The binder covered a patch of short strands and adjoining loops on a calcium-binding protein from Nostoc sp., a surface where exposed phenylalanines and valines lie among many asparagines and aspartates. It was a 73-residue minibinder with two strands and two helices.

Target sequence: SIRDSFDVFDANSTQSSIFNKNTVTFLNDLNNNVNGFDNSADVINGQGGNDYINGKSGNDLLRGGDGNDTLVGSAGDDILIGGKGSNNLSGGAGNDILIVGDYDTDYSFDDQEQNDILYGGSGNDQFIFQSYSTNNIIIDFNQSEDELILTNVLKSEGYTGSNPISDGYLKFVQSGTATKVNTYYNETLVTLNNFTATNLVIGTNVIV

Starting binder: RAILHIKLDPADPDSAAVQRLARALEPGVREVFDRPRRSGRPVDREEVLEAVRRVREENPPEGITLHLSFIQD

In silico complex, binder last:
């Protein structure tokens, strides 16, 4: 059954009685600063505004929405979805999934996303690029633990082959101490800080 | 501008059914909020309720009651 209730709740509330375990929360379009509940699988959608969202412990799902958001998974196996704008995503401890962009069908979405900063943290983390994003940075990519997931961005560029490097759709470029991951149109999708380009291996830590 | 909290009761945080429903509710309800926000219109409470009902029908949770707290500025 479904029960409607009407509660008075201000936009900056951090009342624990509202953020009980097993809640799904859609924030307002203001700049919010919220925490999930420890040892809880929290689902939090920032909607609009420049939000700071910390899932705390538990396997959380955090969506920034529109605006320049900061998403912190903390402990647990978390899913962080940056959405539009320049976002800061930190997985924390555990096996996290960090998504640049969003799964929705708003095609104007990609034109507004620039300079996402991604930090996987400890554990086996996945960095997923949906499409049409540029100048993102992964601070701490670990060649033996983490994966770069490029399937969707290559598909969005029309790639249907099996060897995107030899086919000219993907290039790993050493730029000083960093590695640039460039796509077909010679745009830098993401820079891996302090990472040697020859340590990216399709089929191992890069999925196409 | 609106805030929606959906509390799943009984609140067993370790229940796979509760977690699965919570994870289905977010994408199922999100578009109801996104569409008015983009157009500047207020969120329609009845559309939120209909979206929640639709997710529930697609993910029938035995013994789980949903409590919606909806606040609009």
């Amino acid at each position: 059954s479904i029960r409607d209730s009407f509660d008075v709740f201000d936009a900056n509330s951090t009342q624990s009685s509202i953020f009980n375990k097993n809640t799904v929360t859609f924030l307002n379009d203001l700049n919010n600063n919220v925490n999930g509940f420890d040892n809880s699988a929290d689902v939090i959608n920032g909607q609009g505004g420049n939000d700071y969202i910390n899932g705390k412990s538990g396997n959380d799902l955090l969506r920034g929405g529109d605006g320049n958001d900061t998403l912190v998974g903390s402990a647990g196996d978390d899913i962080l979805i940056g959405g539009k704008g320049s976002n800061n995503l930190s997985g924390g401890a555990g096996n996290d999934i960090l998504i640049v962009g969003d799964y929705d069908t708003d095609y104007s979405f990609d034109d507004q996303e620039q300079n996402d900063i991604l930090y996987g943290g400890s554990g086996n983390d996945q960095f997923i690029f949906q499409s049409y994003s540029t100048n993102n940075i992964i601070i701490d990519f670990n060649q033996s633990e983490d994966e770069l997931i490029l399937t969707n961005v290559l598909k969005s560029e029309g790639y249907t082959g099996s060897n995107p490097i030899s086919d000219g759709y993907l290039k790993f470029v050493q730029s000083g101490t960093a590695t640039k991951v460039n796509t077909y149109y010679n745009e830098t999708l993401v820079t891996l800080n302090n990472f040697t380009a020859t340590n990216l291996v399709i089929g191992t830590n890069v999925i196409v | 501008r609106a805030i929606l909290h959906i509390k799943l009761d009984p609140a067993d945080p370790d229940s796979a059914a509760v977690q699965r429903l919570a994870r289905a509710l977010e994408p199922g309800v999100r578009e109801v909020f996104d569409r008015p926000r983009r157009s500047g219109r207020p969120v329609d409470r009845e559309e939120v309720l209909e979206a929640v009902r639709r997710v529930r029908e697609e993910n029938p949770p035995e013994g789980i009651t949903l409590h919606l707290s909806f606040i609009q500025d």

At the outset, the binder's first strand paired through its backbone with target N22, V24 and F26, while its second strand ran along the target's N-terminal segment. Its first helix lay across target V24, F26, V43 and R63.

Nothing here was tested at the bench: the structures and all effects on binding are a model's predictions. Each step applied one or two substitutions to the incumbent, meaning the best design up to that point.

## Step 1: D12V

Binder D12 sat in a loop and only grazed target N22. With valine there, the design was less likely to bind, by the model, and the starting design stayed. The variant could not be placed reliably, so contacts offered no explanation.

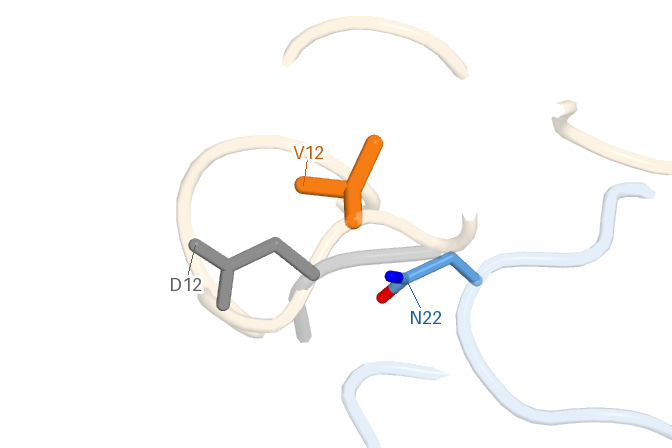
D12V near target N22, overlaid on the earlier pose, with the old side chain in gray, the new one in orange and target residues in blue. In every panel, a dashed line is a polar contact in that particular model; the text goes by what most predictions agree on, which may be fewer bonds.

## Step 2: S69R

On the binder's second strand, S69 made only glancing contact with target S5 and D7. Arginine made the modelled interaction far stronger, and this variant became the incumbent. R69 lay against target S16 and F19, and the pose shifted, bringing binder K7 to target F19 and the backbone of I18. The longer side chain probably reached a surface that serine could not, although the rearrangement may have contributed too.

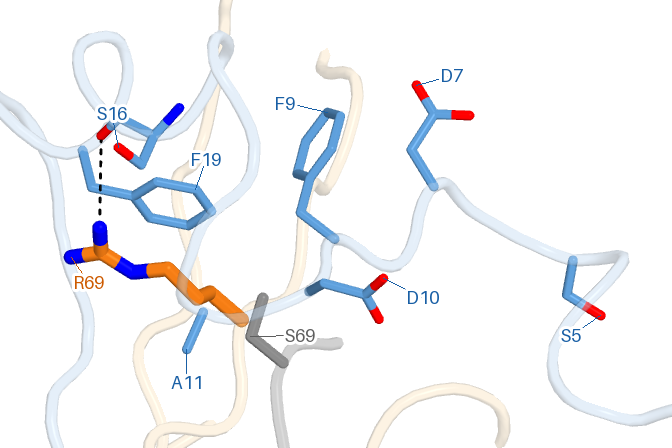
S69R with target S5, D7, A11, S16 and F19.

## Step 3: Q19R/V52A

Binder Q19, in the first helix, touched target A41 and hydrogen-bonded to N59, while V52 in the second helix had no consistent partner. The pair proved far inferior by the score and was dropped. No dependable pose emerged. Either the loss of glutamine's hydrogen bond or poorer packing around the smaller alanine could have been responsible.

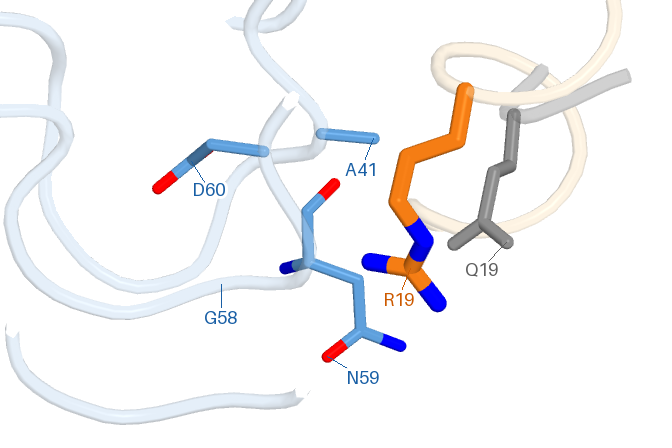
Q19R overlaid on the earlier pose, beside target A41 and N59.

## Step 4: R1Q/K7R

The binder's terminal R1 brushed target N28 and D29. Its first-strand K7 rested on target F19 and K21 and hydrogen-bonded to N20 and the I18 backbone. By the model, the double variant was more likely to bind, and it took over as incumbent, retaining S69R.

Q1 settled against target N28 and D29, bonding to the latter's backbone. R7 kept the lysine's contacts and added a hydrogen bond to the target K21 backbone, plausibly because a guanidinium group can donate in several directions. Neither substitution was tested alone, so the credit could not be divided.

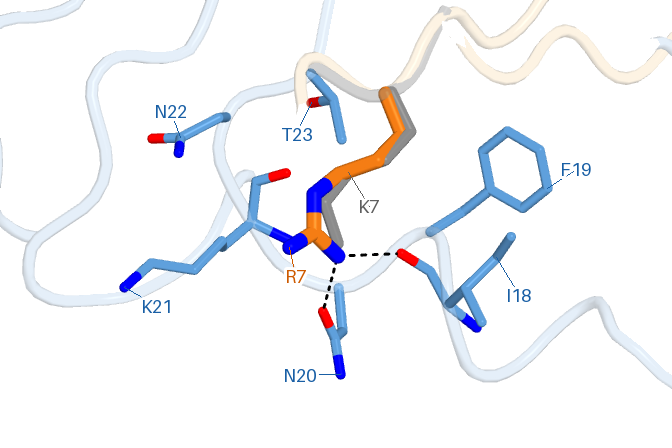
K7R with the target stretch from I18 to T23.

## Step 5: L8A/L66F

Binder L8, in the first strand, held target N22 through backbone hydrogen bonds and packing, and L66 in the second strand leaned on target F6. The modelled interaction became far weaker, leaving the incumbent in place. There was no trustworthy pose to inspect. Alanine may have removed useful packing, or phenylalanine may have crowded target F6.

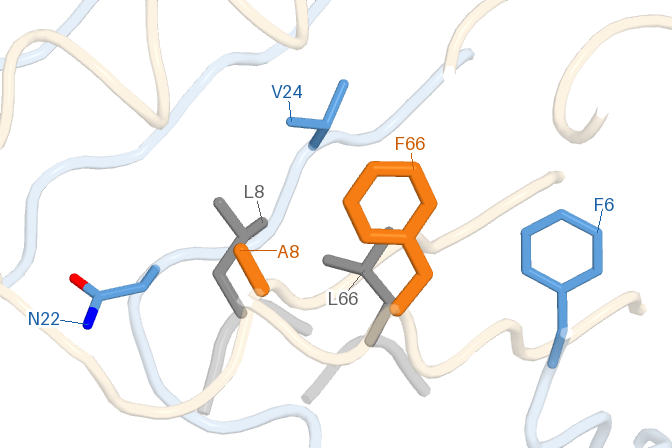
L8A/L66F with target F6, N22 and V24.

## Step 6: Q1D

Binder Q1 lay against target N28 and D29 and bonded to the D29 backbone. Aspartate was inferior by the score, so glutamine stayed. The hydrogen bond survived, but the new carboxylate sat close to that of target D29, making charge repulsion the likely cost.

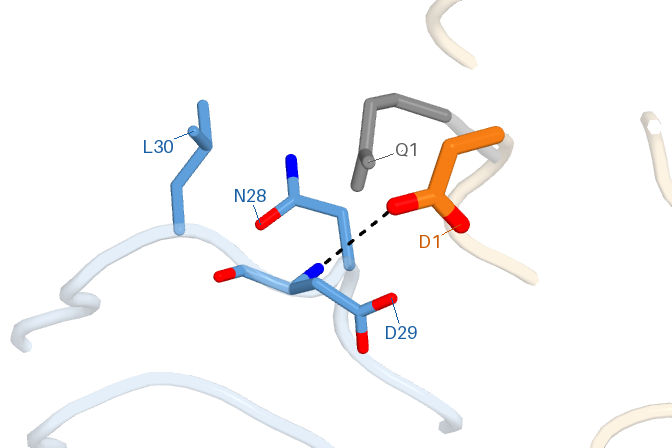
Q1D beside target N28, D29 and L30.

## Step 7: L8Y/F33M

Binder L8 was bonded to target N22, and F33 in the first helix covered target F26 and Q47. The model rated this variant far less likely to bind, and it was discarded. Y8 touched target N22 and V24 but lost the backbone hydrogen bonds, while M33 retained only target F26. Disrupted strand pairing was a plausible cause, though both substitutions gave something up.

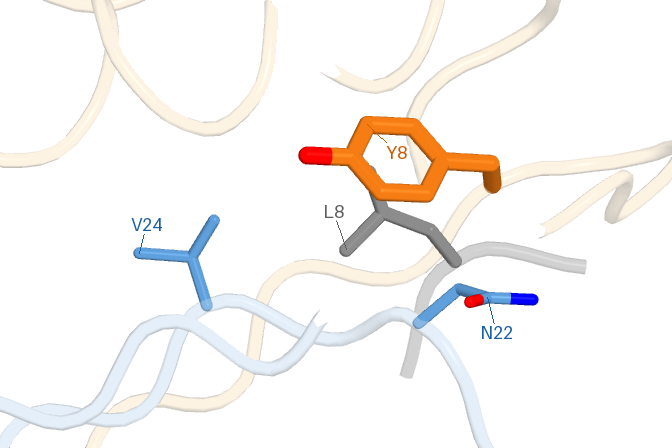
L8Y with target N22 and V24.

## Step 8: A22L/L25W

In the binder's first helix, A22 scarcely reached target V24 and V43, whereas L25 sat against V24. Enlarging both gave a far inferior design by the score, and neither was kept. L22 met target F26, V43, N45 and Y103, and W25 met F26. However, the pose shifted and binder R7 lost its hydrogen bonds to target I18 and N20. The added bulk seemed to gain contacts at the expense of better ones.

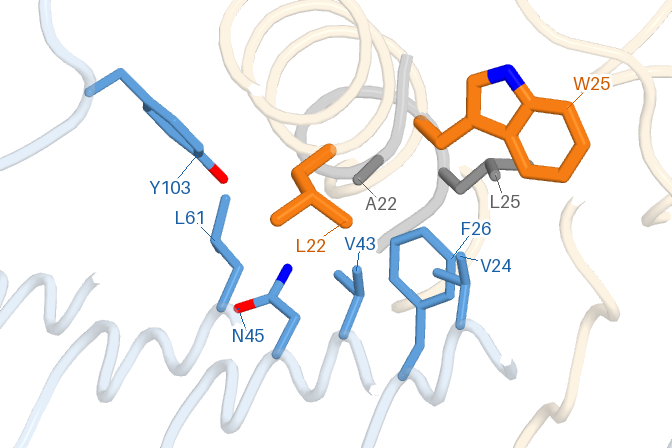
A22L/L25W with target V24, F26, V43 and Y103, the old binder overlaid on the new pose.

## Step 9: P10N

P10, on the binder's first strand, had marginal contact with target N22. Asparagine weakened the modelled interaction and was not adopted. It found no lasting partner, and nearby L8 lost a hydrogen bond to target N22. Proline's rigidity may have helped hold this stretch in shape.

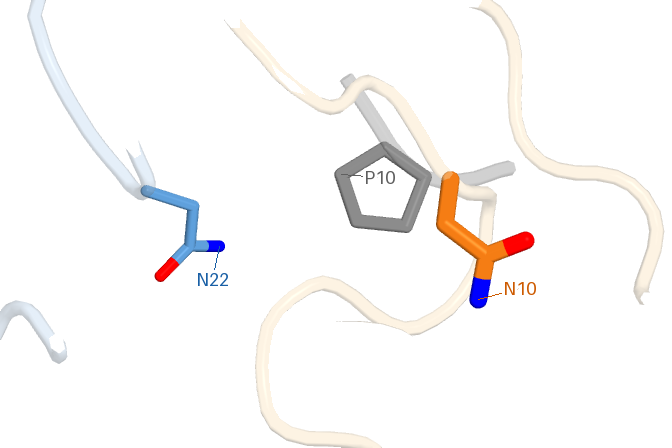
P10N near target N22.

## Step 10: V18F/F33L

Both positions belonged to the binder's first helix, V18 touching target N22 and F33 touching target F26 and Q47. The result was less likely to bind, by the model, and the incumbent stood. F18 additionally reached target A41, but L33 no longer met Q47, and binder L8 lost a hydrogen bond to target N22. Crowding at 18 or reduced coverage at 33 could each have mattered.

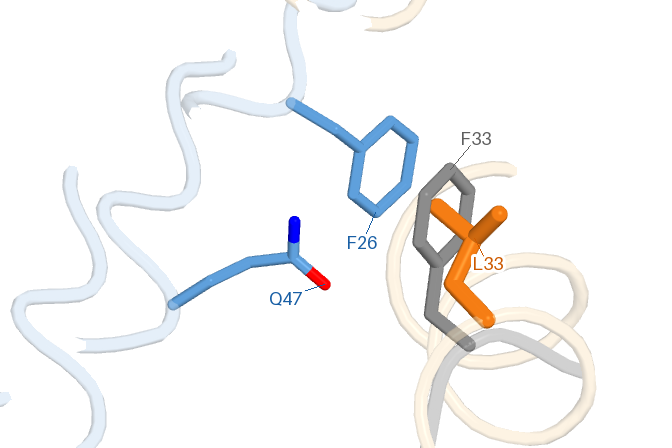
F33L with target F26 and Q47.

## Step 11: R7D

Binder R7 hydrogen-bonded to target N20 and the backbones of I18 and K21, while lying across F19. Reversing its charge made the modelled interaction far weaker, so arginine remained. No reliable pose was found. Aspartate is short and its side chain cannot donate hydrogen bonds, which presumably left this target loop without a partner.

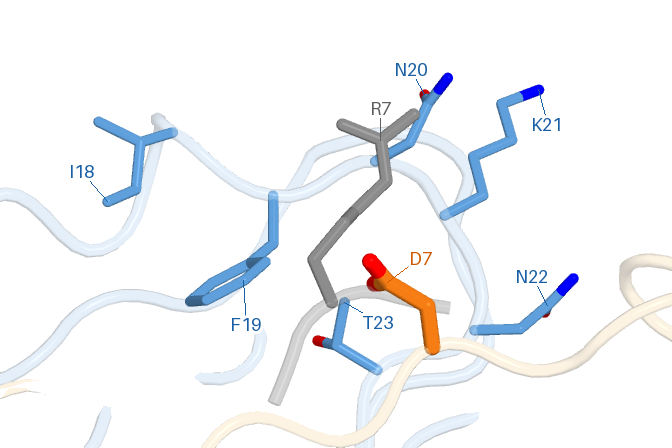
R7D with target I18, F19, N20 and K21.

## Step 12: R30W/L49R

R30, in the binder's first helix, touched target F26 and R63 and formed a salt bridge with D104. L49, in the second helix, skimmed target F6 and V8. By the score the variant was inferior, and it was set aside.

W30 kept the packing and hydrogen-bonded to target Q47, while R49 made no stable contact. Removing the like charge beside target R63 might have helped, but the salt bridge went with it, and binder R7 lost bonds to target N20 and K21. Those losses may have outweighed the gains.

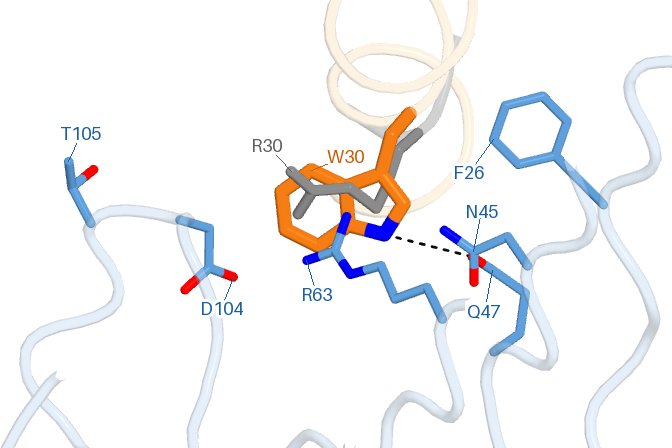
R30W among target F26, Q47, R63 and D104.

## Step 13: I6Q/E26D

Binder I6 paired with and rested against target V24. E26, in the first helix, lay over target F26 and V43, hydrogen-bonded to N45 and formed a salt bridge with R63. Binding became far less likely, by the model, and both substitutions were rejected. The pose was uncertain. Glutamine put a polar group at a hydrophobic contact, and aspartate may have been too short for glutamate's partners.

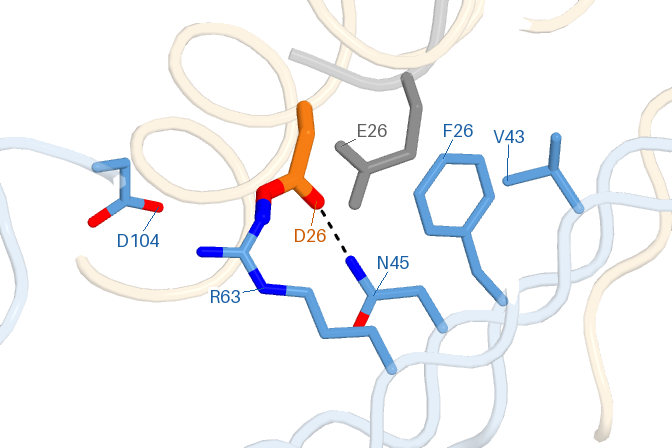
E26D with target F26, V43, N45 and R63.

## Step 14: L8F/F70H

Binder L8 gripped target N22, while second-strand F70 lightly touched target V8, F9 and A11. This combination was far inferior to the incumbent by the score. It yielded no convincing pose. A ring may have fitted poorly at position 8, though histidine could also have disturbed the binder's own packing.

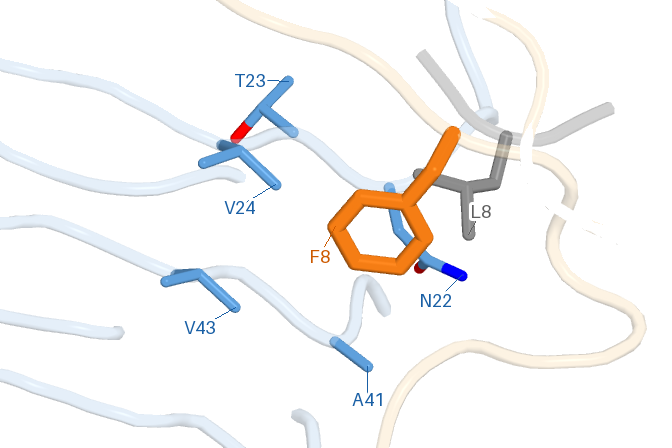
L8F with target N22, V24, A41 and V43.

## Step 15: L8V

Here binder L8, with its packing and backbone bonds to target N22, was changed alone. The modelled interaction grew far weaker, and leucine was retained. Although no pose could be trusted, the step showed that this position mattered by itself. Valine is shorter and branches next to the backbone, so it probably could not fill the same space.

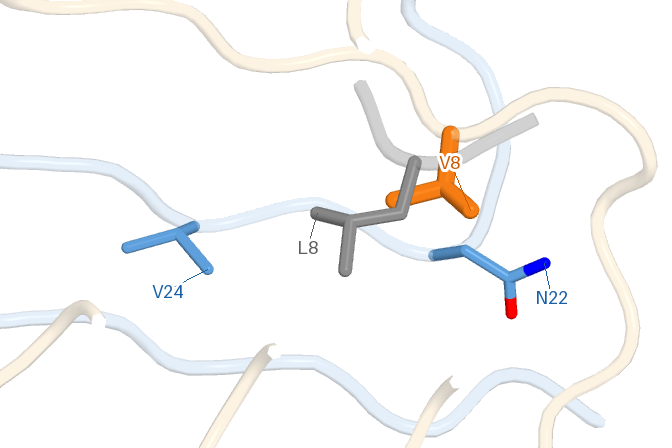
L8V overlaid on the earlier pose, with target N22 and V24.

## Step 16: R37K/L68H

R37, in the binder's first helix, formed salt bridges with target D29 and D66. Second-strand L68 lay on target F6 and paired with the backbones of D7 and F9. The model made the variant far less likely to bind, and it went no further. With no settled pose, the cause stayed open: lysine may have bridged the aspartates less well, or histidine may have spoiled a hydrophobic contact.

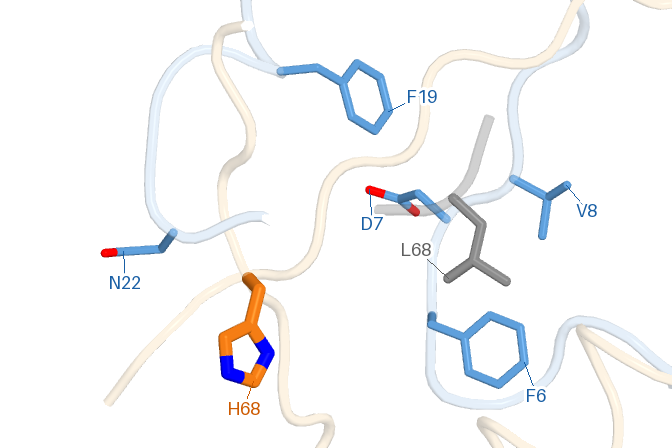
L68H overlaid on the earlier pose, with target F6, D7 and V8.

## Step 17: L4Y

On the binder's first strand, L4 met target F26 through both backbone pairing and packing. Tyrosine was about level by the score, so the incumbent was kept. The pairing persisted without the packing, while binder T65 and L66 gained contacts with target S5. Gains and losses may have roughly cancelled.

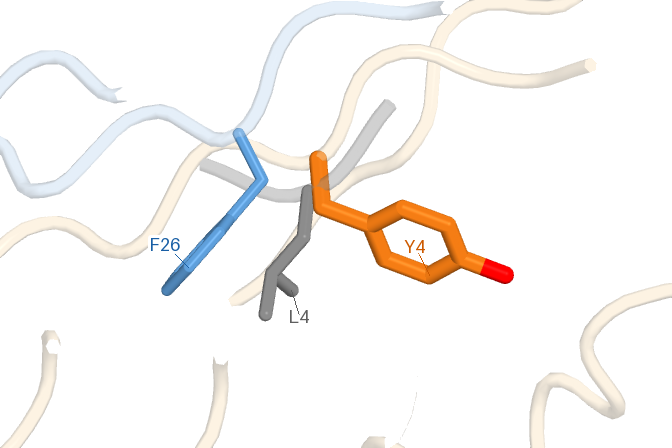
L4Y beside target F26.

## Step 18: L8M

Methionine replaced binder L8, the residue packed and hydrogen-bonded against target N22. The design was far inferior by the score and was not carried forward. M8 kept the backbone pairing but lost the packing and the additional hydrogen bond, and binder I6 lost its packing against target V24. Similar size and hydrophobicity were apparently insufficient without leucine's branched shape.

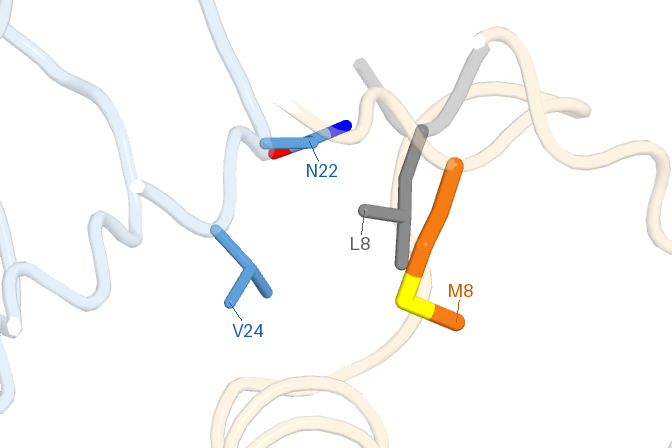
L8M with target N22 and V24.

## The resulting design

The best design was the incumbent from step 4, carrying R1Q/K7R/S69R. It was far superior to the start by the score, and its interface was predicted with confidence.

Final binder: QAILHIRLDPADPDSAAVQRLARALEPGVREVFDRPRRSGRPVDREEVLEAVRRVREENPPEGITLHLRFIQD

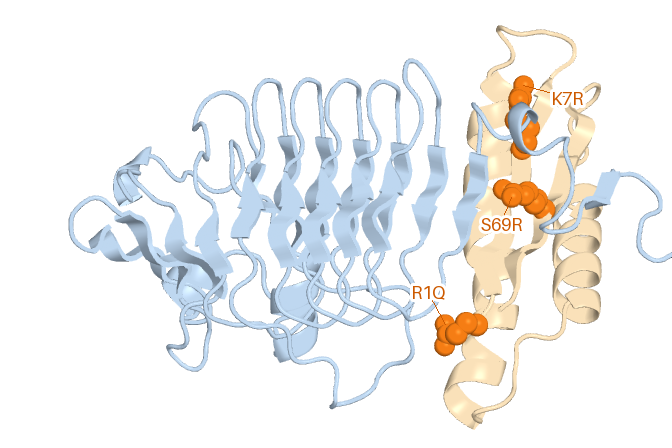
The final complex, with the target in pale blue, the binder in pale orange and the side chains that differ from the start as orange spheres.

The predictions favored a binder that paired both strands with the target: positions 4, 6 and 8 with target F26, V24 and N22, and position 68 with target D7 and F9. Around target F19 they favored long side chains able to donate hydrogen bonds. Arginine at 69 gave the one large gain, and arginine at 7 engaged the neighboring loop backbone. Position 8 called for leucine, since even valine or methionine alone was heavily penalized, whereas position 4 tolerated tyrosine. Neutral glutamine suited position 1, and P10 and D12 were preferred to their replacements despite little target contact.

On the first helix, the favored design placed hydrophobic L25, V29 and F33 over target V24 and F26. It also matched charges: E26 with target R63, R30 with target D104, and R37 with target D29 and D66. Support for these was less direct, coming from contacts and paired substitutions.

The predictions argued against aspartate at binder positions 1 and 7 and, more tentatively, against added bulk at 22 and 25 or polar residues at 6 and 68. Where larger helix side chains gained contacts while the first strand lost hydrogen bonds, the modelled interaction was weaker.